# Mutating a nanobody against a UPF0042 nucleotide-binding protein

A phenylalanine, set in a loop among acidic residues, was the most distinctive feature of this site on the UPF0042 nucleotide-binding protein from Streptomycetaceae. The site also took in neighbouring strands, one face of a helix and a loop with two consecutive prolines.

Target sequence: MSQPERRLCVISFGFLHAEPPIEADMIIDLRPLRDPHIDPALREMTARDQAVVDTVLRTPGIPEHITGAAFHAHRELTEGFDVTTAVGCSGGRHRAPVVAEHVAAAVREYGWPVDVIHRDLDKPVVNR

Starting nanobody: AVQLQASGGGFVQPGGSLRLSCAASGFTSQPRYMNWFRQAPGKEREFVSEINGIGGTTYYADSVKGRFTISRDNSKNTVYLQMNSLRAEDTATYYCAKAVPIQGSPTPYYTWGQGTQVTVSS

Computed backbone of the complex, before any changes:
Amino acid sequence: MSQPERRLCVISFGFLHAEPPIEADMIIDLRPLRDPHIDPALREMTARDQAVVDTVLRTPGIPEHITGAAFHAHRELTEGFDVTTAVGCSGGRHRAPVVAEHVAAAVREYGWPVDVIHRDLDKPVVNR
Amino acid sequence: AVQLQASGGGFVQPGGSLRLSCAASGFTSQPRYMNWFRQAPGKEREFVSEINGIGGTTYYADSVKGRFTISRDNSKNTVYLQMNSLRAEDTATYYCAKAVPIQGSPTPYYTWGQGTQVTVSS
Repeated sequence: MSQPERRLCVISFGFLHAEPPIEADMIIDLRPLRDPHIDPALREMTARDQAVVDTVLRTPGIPEHITGAAFHAHRELTEGFDVTTAVGCSGGRHRAPVVAEHVAAAVREYGWPVDVIHRDLDKPVVNR
Repeated sequence: AVQLQASGGGFVQPGGSLRLSCAASGFTSQPRYMNWFRQAPGKEREFVSEINGIGGTTYYADSVKGRFTISRDNSKNTVYLQMNSLRAEDTATYYCAKAVPIQGSPTPYYTWGQGTQVTVSS
């Protein structure tokens, strides 16, 4: 019988909405990093807006998380495991979806199929 | 729905044996790190055993080494704890847990199952 091709699933989420996805094999917790929500101009935007994407990618620590998560997934996939990586920030609207999409892109460049799920991207802003 | 269901607890005399099971359901991939913990009344929850990987490396608390054996059946997505030579001090609620690494943290995120009671008494 043929073996299924190994794949990554990346799930972005917000800790303010619910606990991390239970299926996660690795969690990337972005809450310690600078929160774009502080900027009033970005507060009502989401990761679908280029201004949010640019702000997140310029945040110190973000590129390192992307590179680290992508390499971890690549190693696990090479060793024969399917991988689910969960990327979390407070609201799940800014940092986590941007990082999740970039981790997915990096893992696809390693040659692996990747599914991306944004659990909380379209949910209302949670009072902080 | 993703669940961890522990079972197999009961009453046993000292020197006896029990086998605990922890069934994991709803996962899209097999959990990498599965643990058993226990908590006796009035005590903190303590580590008992871990199995990692497929076919997997095992670790044990000193208090159970040589008496307890953790194993897994990946076709059933189930983890077992075989407990032999049971002692009164093994009386506790036993919990299974999925341990999920957090990048850059020494402490993983635990997803806990429901506990099962083990009572060792004459």

Numbering ran sequentially along each chain, with no antibody scheme. Every structure here was computed, and the gains, losses and ties were likewise estimates rather than measurements. Each mutant was made from the running best and compared with it.

## Y109R

In CDR3, Tyr109 hydrogen-bonded to target Glu19 and rested against target Pro20 and Ile27. Arginine left predicted binding about the same and was not kept. It still touched target Ile27, but bonded to the backbone of target Pro20 and Pro21 instead of Glu19, apparently an even trade in this background.

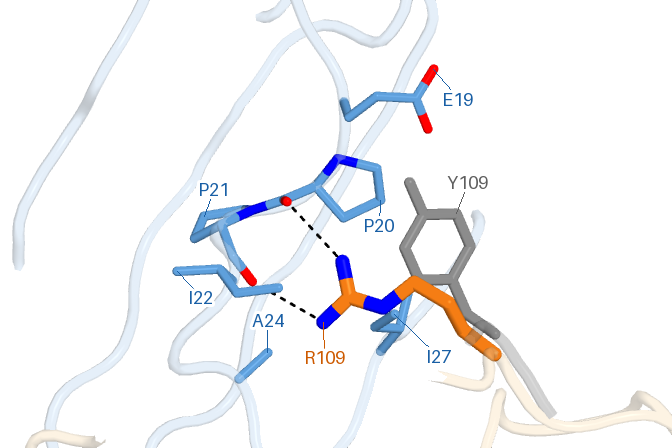
Y109R near target Glu19, Pro20, Pro21 and Ile27, with the old side chain gray, the new one orange and target residues blue. In every panel, a dashed line is a polar contact in that particular model; a bond that most other predictions lack is treated as absent in the text.

## R32D

Arg32, in CDR1, formed a salt bridge with target Glu76 and lay against the target's phenylalanine, Phe81. The predicted effect of aspartate was strongly negative. The mutant could not be placed reliably on the target, but it had probably swapped an attraction for repulsion in this acidic patch.

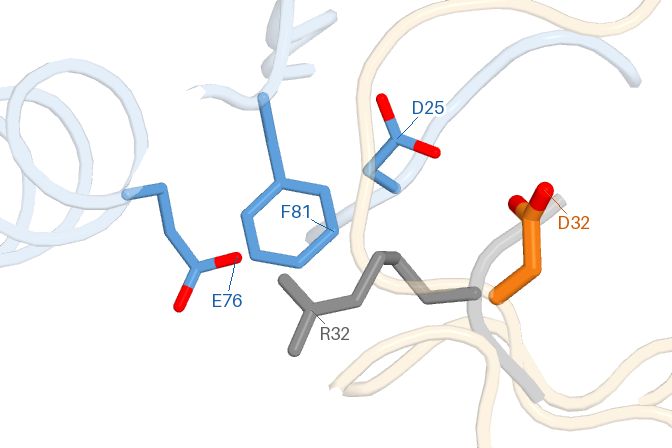
R32D laid onto the earlier design's pose, beside target Asp25, Glu76 and Phe81.

## S29N

Ser29 of CDR1 only grazed target Asp25. With asparagine, predicted binding was stronger, and this mutant became the running best. Asn29 hydrogen-bonded to target Asp25 and Thr84 and leaned on target Asp82. The longer amide seemed to reach polar partners that serine could not.

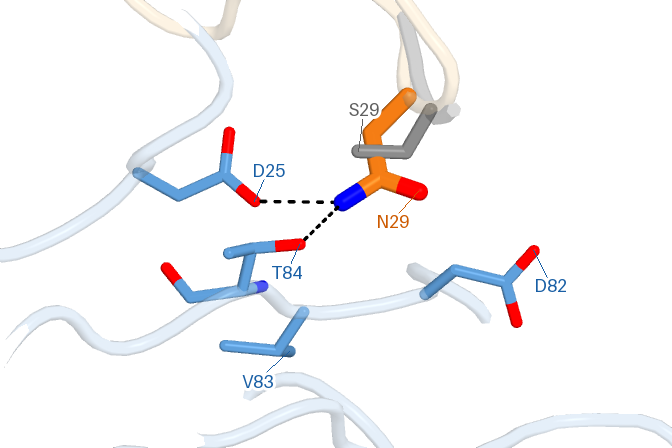
S29N with target Asp25, Asp82, Val83 and Thr84.

## Y109D

Aspartate next replaced binder Tyr109, which still contacted target Glu19, Pro20 and Ile27. The predicted effect was neutral, so tyrosine stayed. Asp109 retained only the contact with target Ile27, suggesting that the tyrosine's other interactions added little.

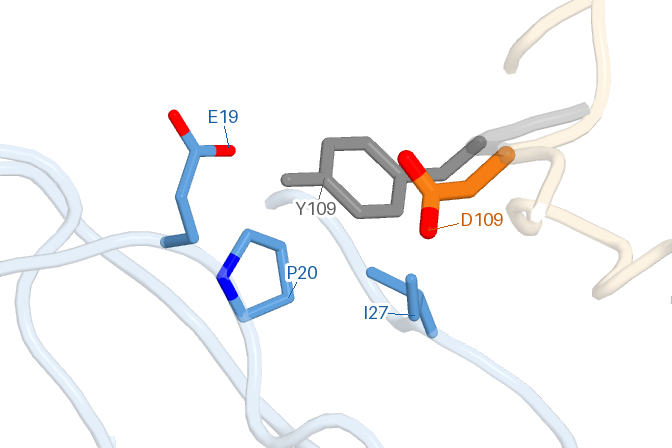
Y109D beside target Glu19, Pro20 and Ile27.

## Y109R on the S29N background

Arginine was tried again for binder Tyr109, which bonded to target Glu19 and touched target Pro20 and Ile27. The predicted effect was positive, making S29N/Y109R the running best.

Arg109 again bonded to the backbone of target Pro20 and Pro21 and lay against target Ile27. Binder Gln103 gained packing against target His65, while binder Lys98 and Thr111 lost contacts with target Ile22. A guanidinium group suits exposed loop carbonyls, but the arginine's contacts matched those of the earlier attempt and did not explain why it helped only now.

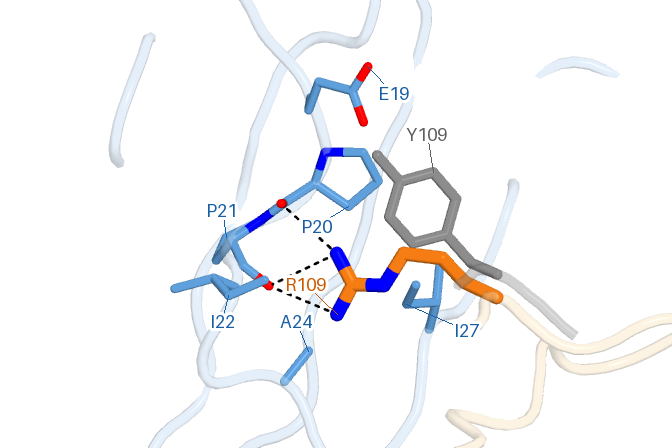
Y109R beside the target loop from Glu19 to Ile22, with target Ala24 and Ile27.

## I102R

Ile102, in CDR3, sat against Ile27 on a target strand. Arginine made predicted binding much weaker. It still touched the same residue, so the contacts alone did not account for the loss. A long, charged side chain may have been costly beside this hydrophobic spot.

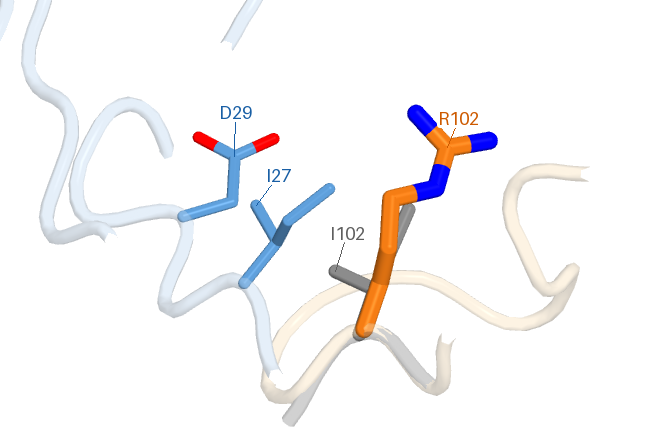
I102R with target Ile27 and Asp29.

## Y33H

Tyr33 of CDR1 brushed His72 and Glu76 on the target helix. Histidine made no appreciable predicted difference and was set aside. It formed no lasting contact with the target, consistent with a peripheral position.

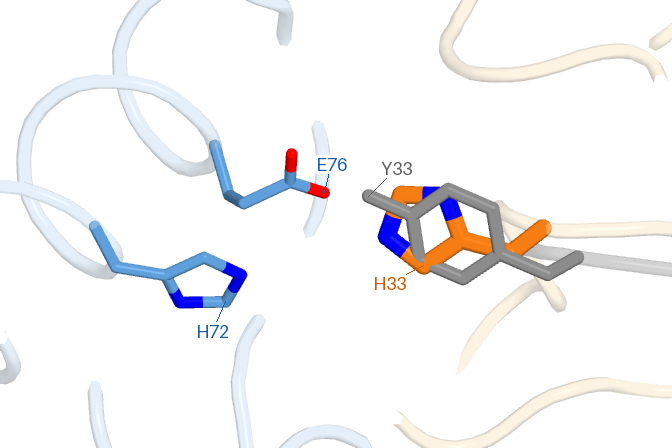
Y33H near target His72 and Glu76.

## I54T

From CDR2, Ile54 leaned on target Phe81. Threonine strengthened predicted binding, and the running best became S29N/I54T/Y109R. Thr54 kept that contact and added one with target Glu79, although binder Lys98 lost a salt bridge to target Asp25. Threonine plausibly suited this mixed surface, offering a methyl group for the ring and a hydroxyl compatible with the acidic surroundings.

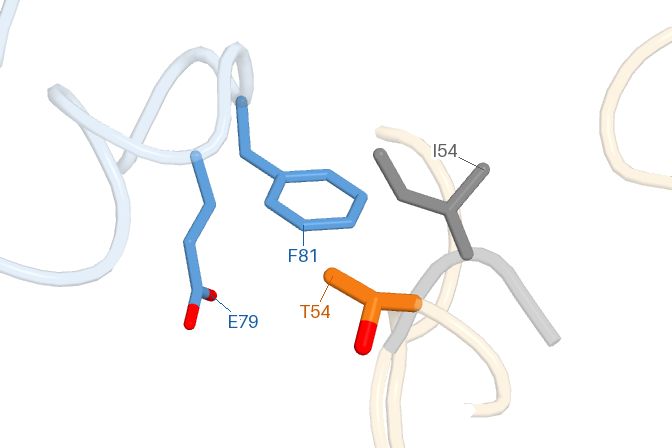
I54T beside target Glu79 and Phe81.

## Q103L

Gln103 of CDR3 touched target Met26, Ile28 and His65, hydrogen-bonded to that histidine, and paired its backbone with target Ile27 and Asp29. With leucine, predicted binding was essentially unchanged, and glutamine stayed.

Leu103 kept the packing and the backbone bond to target Ile27 but lost the other hydrogen bonds, and binder Pro101 slipped off target Met26. Burying a nonpolar side chain may have compensated for those losses.

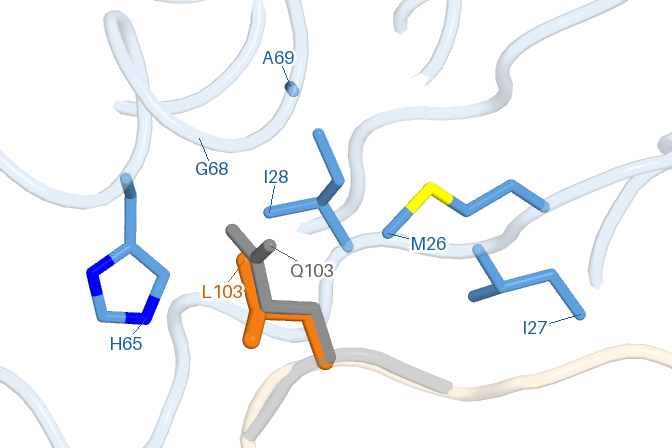
Q103L among target Met26, Ile27, Ile28 and His65.

## R32T

Binder Arg32 now formed salt bridges with target Asp25 and Glu76, lay against target Phe81 and bonded to the backbone of target Asp82. Predicted binding was far weaker with threonine. Only a contact with target Asp25 survived, presumably because the short, neutral side chain could neither span the patch nor balance its charge.

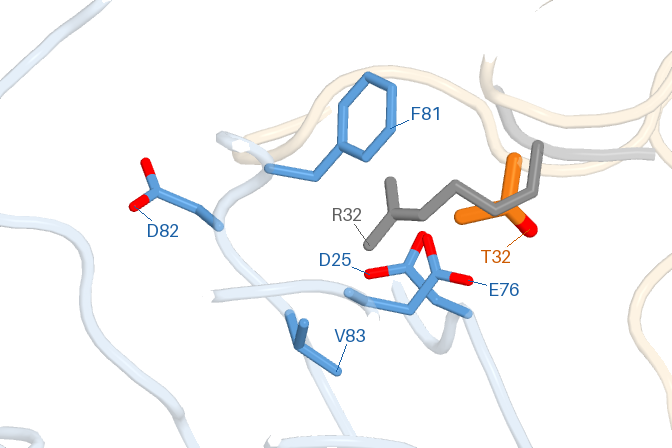
R32T with target Asp25, Glu76, Phe81 and Asp82.

## R32N

Asparagine then replaced the same binder arginine, the link between target Asp25 and Glu76. Its predicted effect was large and negative. Asn32 hydrogen-bonded to target Glu76, and binder Lys98 regained its salt bridge to target Asp25, but binder Gln30 and Thr54 lost their respective contacts with target Phe81 and Glu79. A neutral hydrogen bond appeared to be a poor substitute for arginine's charge and reach.

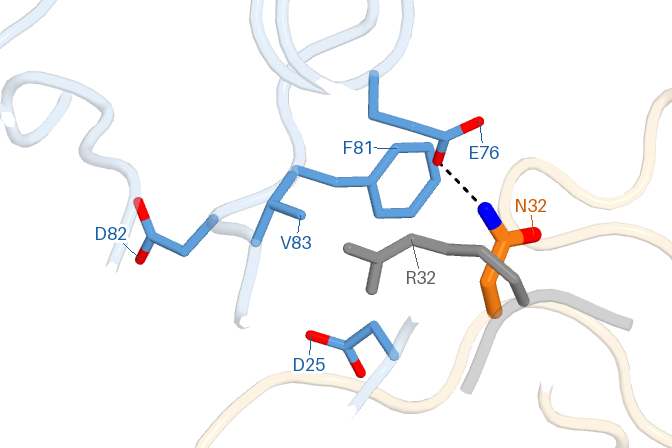
R32N near target Asp25, Glu76 and Phe81.

## P101L

Pro101, in CDR3, rested on target Met26 and made a backbone hydrogen bond with target Ile27. Leucine weakened predicted binding sharply.

Leu101 kept both interactions and added a backbone bond to target Asp25. Despite some gains elsewhere, binder Asn29 and Arg32 lost their polar links to that aspartate, and Arg32 also lost its bond to target Asp82. Proline's ring restricts the backbone, so it may have held CDR3 in a shape that suited the wider interface.

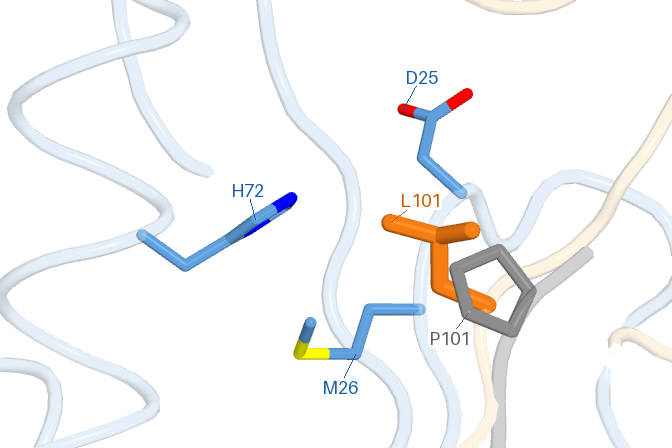
P101L with target Asp25, Met26 and His72.

## G104F

Gly104 of CDR3 made only glancing contact with target Asp29, Pro32 and His65. Phenylalanine had a neutral predicted effect and was not carried forward. Its ring settled against target Glu64 and His65, while binder Gln103 lost packing against target Met26 and His65. Along with other contact shifts, the gains and losses seemed to cancel.

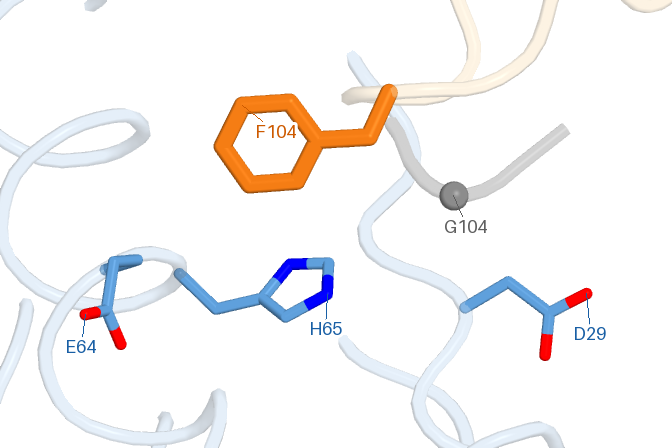
G104F beside target Asp29, Glu64 and His65.

## P101M

Methionine was substituted for binder Pro101, the partner of target Met26 and Ile27. The predicted effect was strongly negative. Like leucine, it kept those contacts and added a backbone bond to target Asp25, but here the losses fell on binder Thr54, Gln103 and Arg109, the last of which also gained contacts. Because the two mutants disturbed different neighbours, loss of proline's rigidity or compactness was the likelier shared cause.

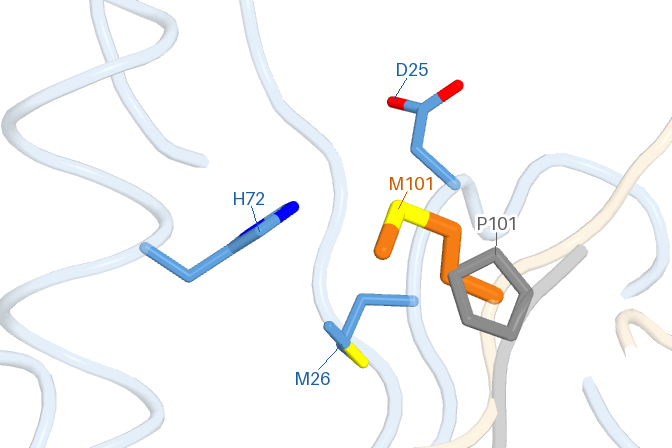
P101M near target Asp25, Met26 and His72.

## I102V

Binder Ile102, lying against target Ile27, was shortened to valine. Predicted binding held steady, and isoleucine was retained. Val102 preserved the contact, suggesting that a compact hydrophobic side chain sufficed. Meanwhile, binder Arg109 exchanged its bonds to the target backbone for a salt bridge with target Glu19 and packing against target Pro20.

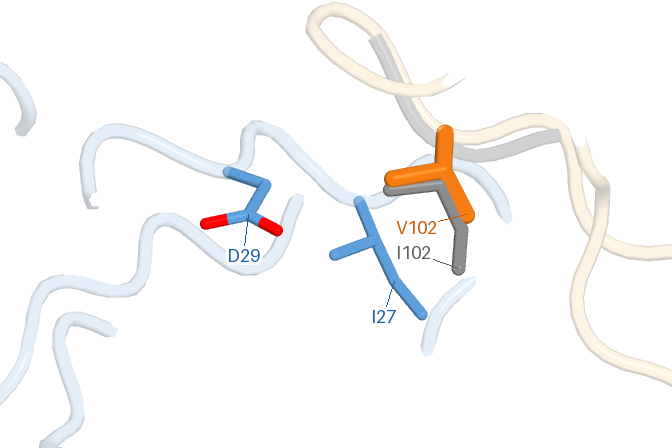
I102V with target Ile27 and Asp29.

## T111S

Thr111, at the end of CDR3, now scarcely reached target Ile22. The predicted effect of serine was neutral, leaving the running best unchanged. Ser111 had no persistent target contact, and there had probably been little to lose.

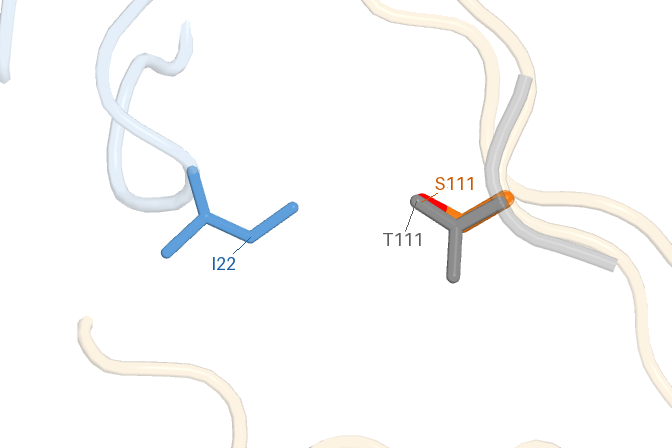
T111S beside target Ile22.

## R109Y

Binder Arg109 bonded to the backbone of target Pro20, Pro21 and Ile22 and lay against target Ile22 and Ile27. Returning it to tyrosine gave weaker predicted binding, so arginine stayed. Tyr109 recovered its contacts with target Glu19 and Pro20 but made none of the backbone bonds. Those bonds probably mattered in this background, although contacts also shifted elsewhere.

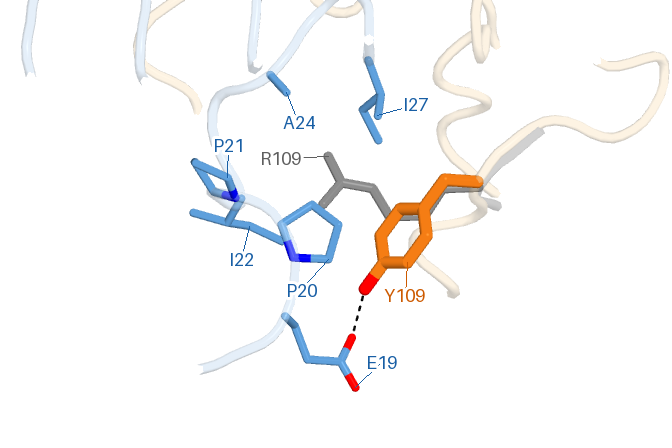
R109Y with target Glu19, Pro20, Pro21, Ile22 and Ile27.

## The final design and what the target wanted

The overall best was S29N/I54T/Y109R, with far stronger predicted binding than the start and a confidently modelled interface.

Final sequence: AVQLQASGGGFVQPGGSLRLSCAASGFTNQPRYMNWFRQAPGKEREFVSEINGTGGTTYYADSVKGRFTISRDNSKNTVYLQMNSLRAEDTATYYCAKAVPIQGSPTPRYTWGQGTQVTVSS

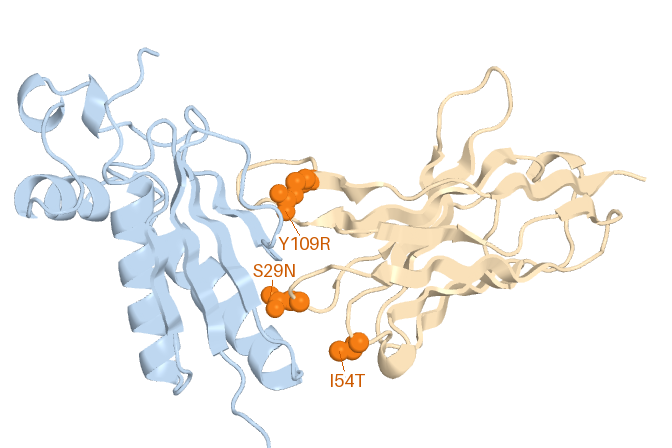
The whole final complex, with the target pale blue, the binder pale orange and the side chains changed by S29N/I54T/Y109R as orange spheres.

The predictions favored a binder that engaged both the acidic patch and the strand around target Ile27. At the patch, they favored the length and positive charge of binder Arg32, bridging target Asp25 and Glu76 beside Phe81. Along the strand, they favored backbone pairing by CDR3, with proline at binder position 101, isoleucine or valine at 102, and glutamine or leucine at 103.

Around that core, predicted binding benefited from an amide at binder position 29, a small polar threonine at 54 and, once Asn29 was present, an arginine at 109 facing the target's proline loop. Binder positions 33, 104 and 111 tolerated the one substitution each received. The changes to avoid, by these predictions, were a short or acidic residue at binder position 32, a bulky, flexible replacement for Pro101, and arginine at 102.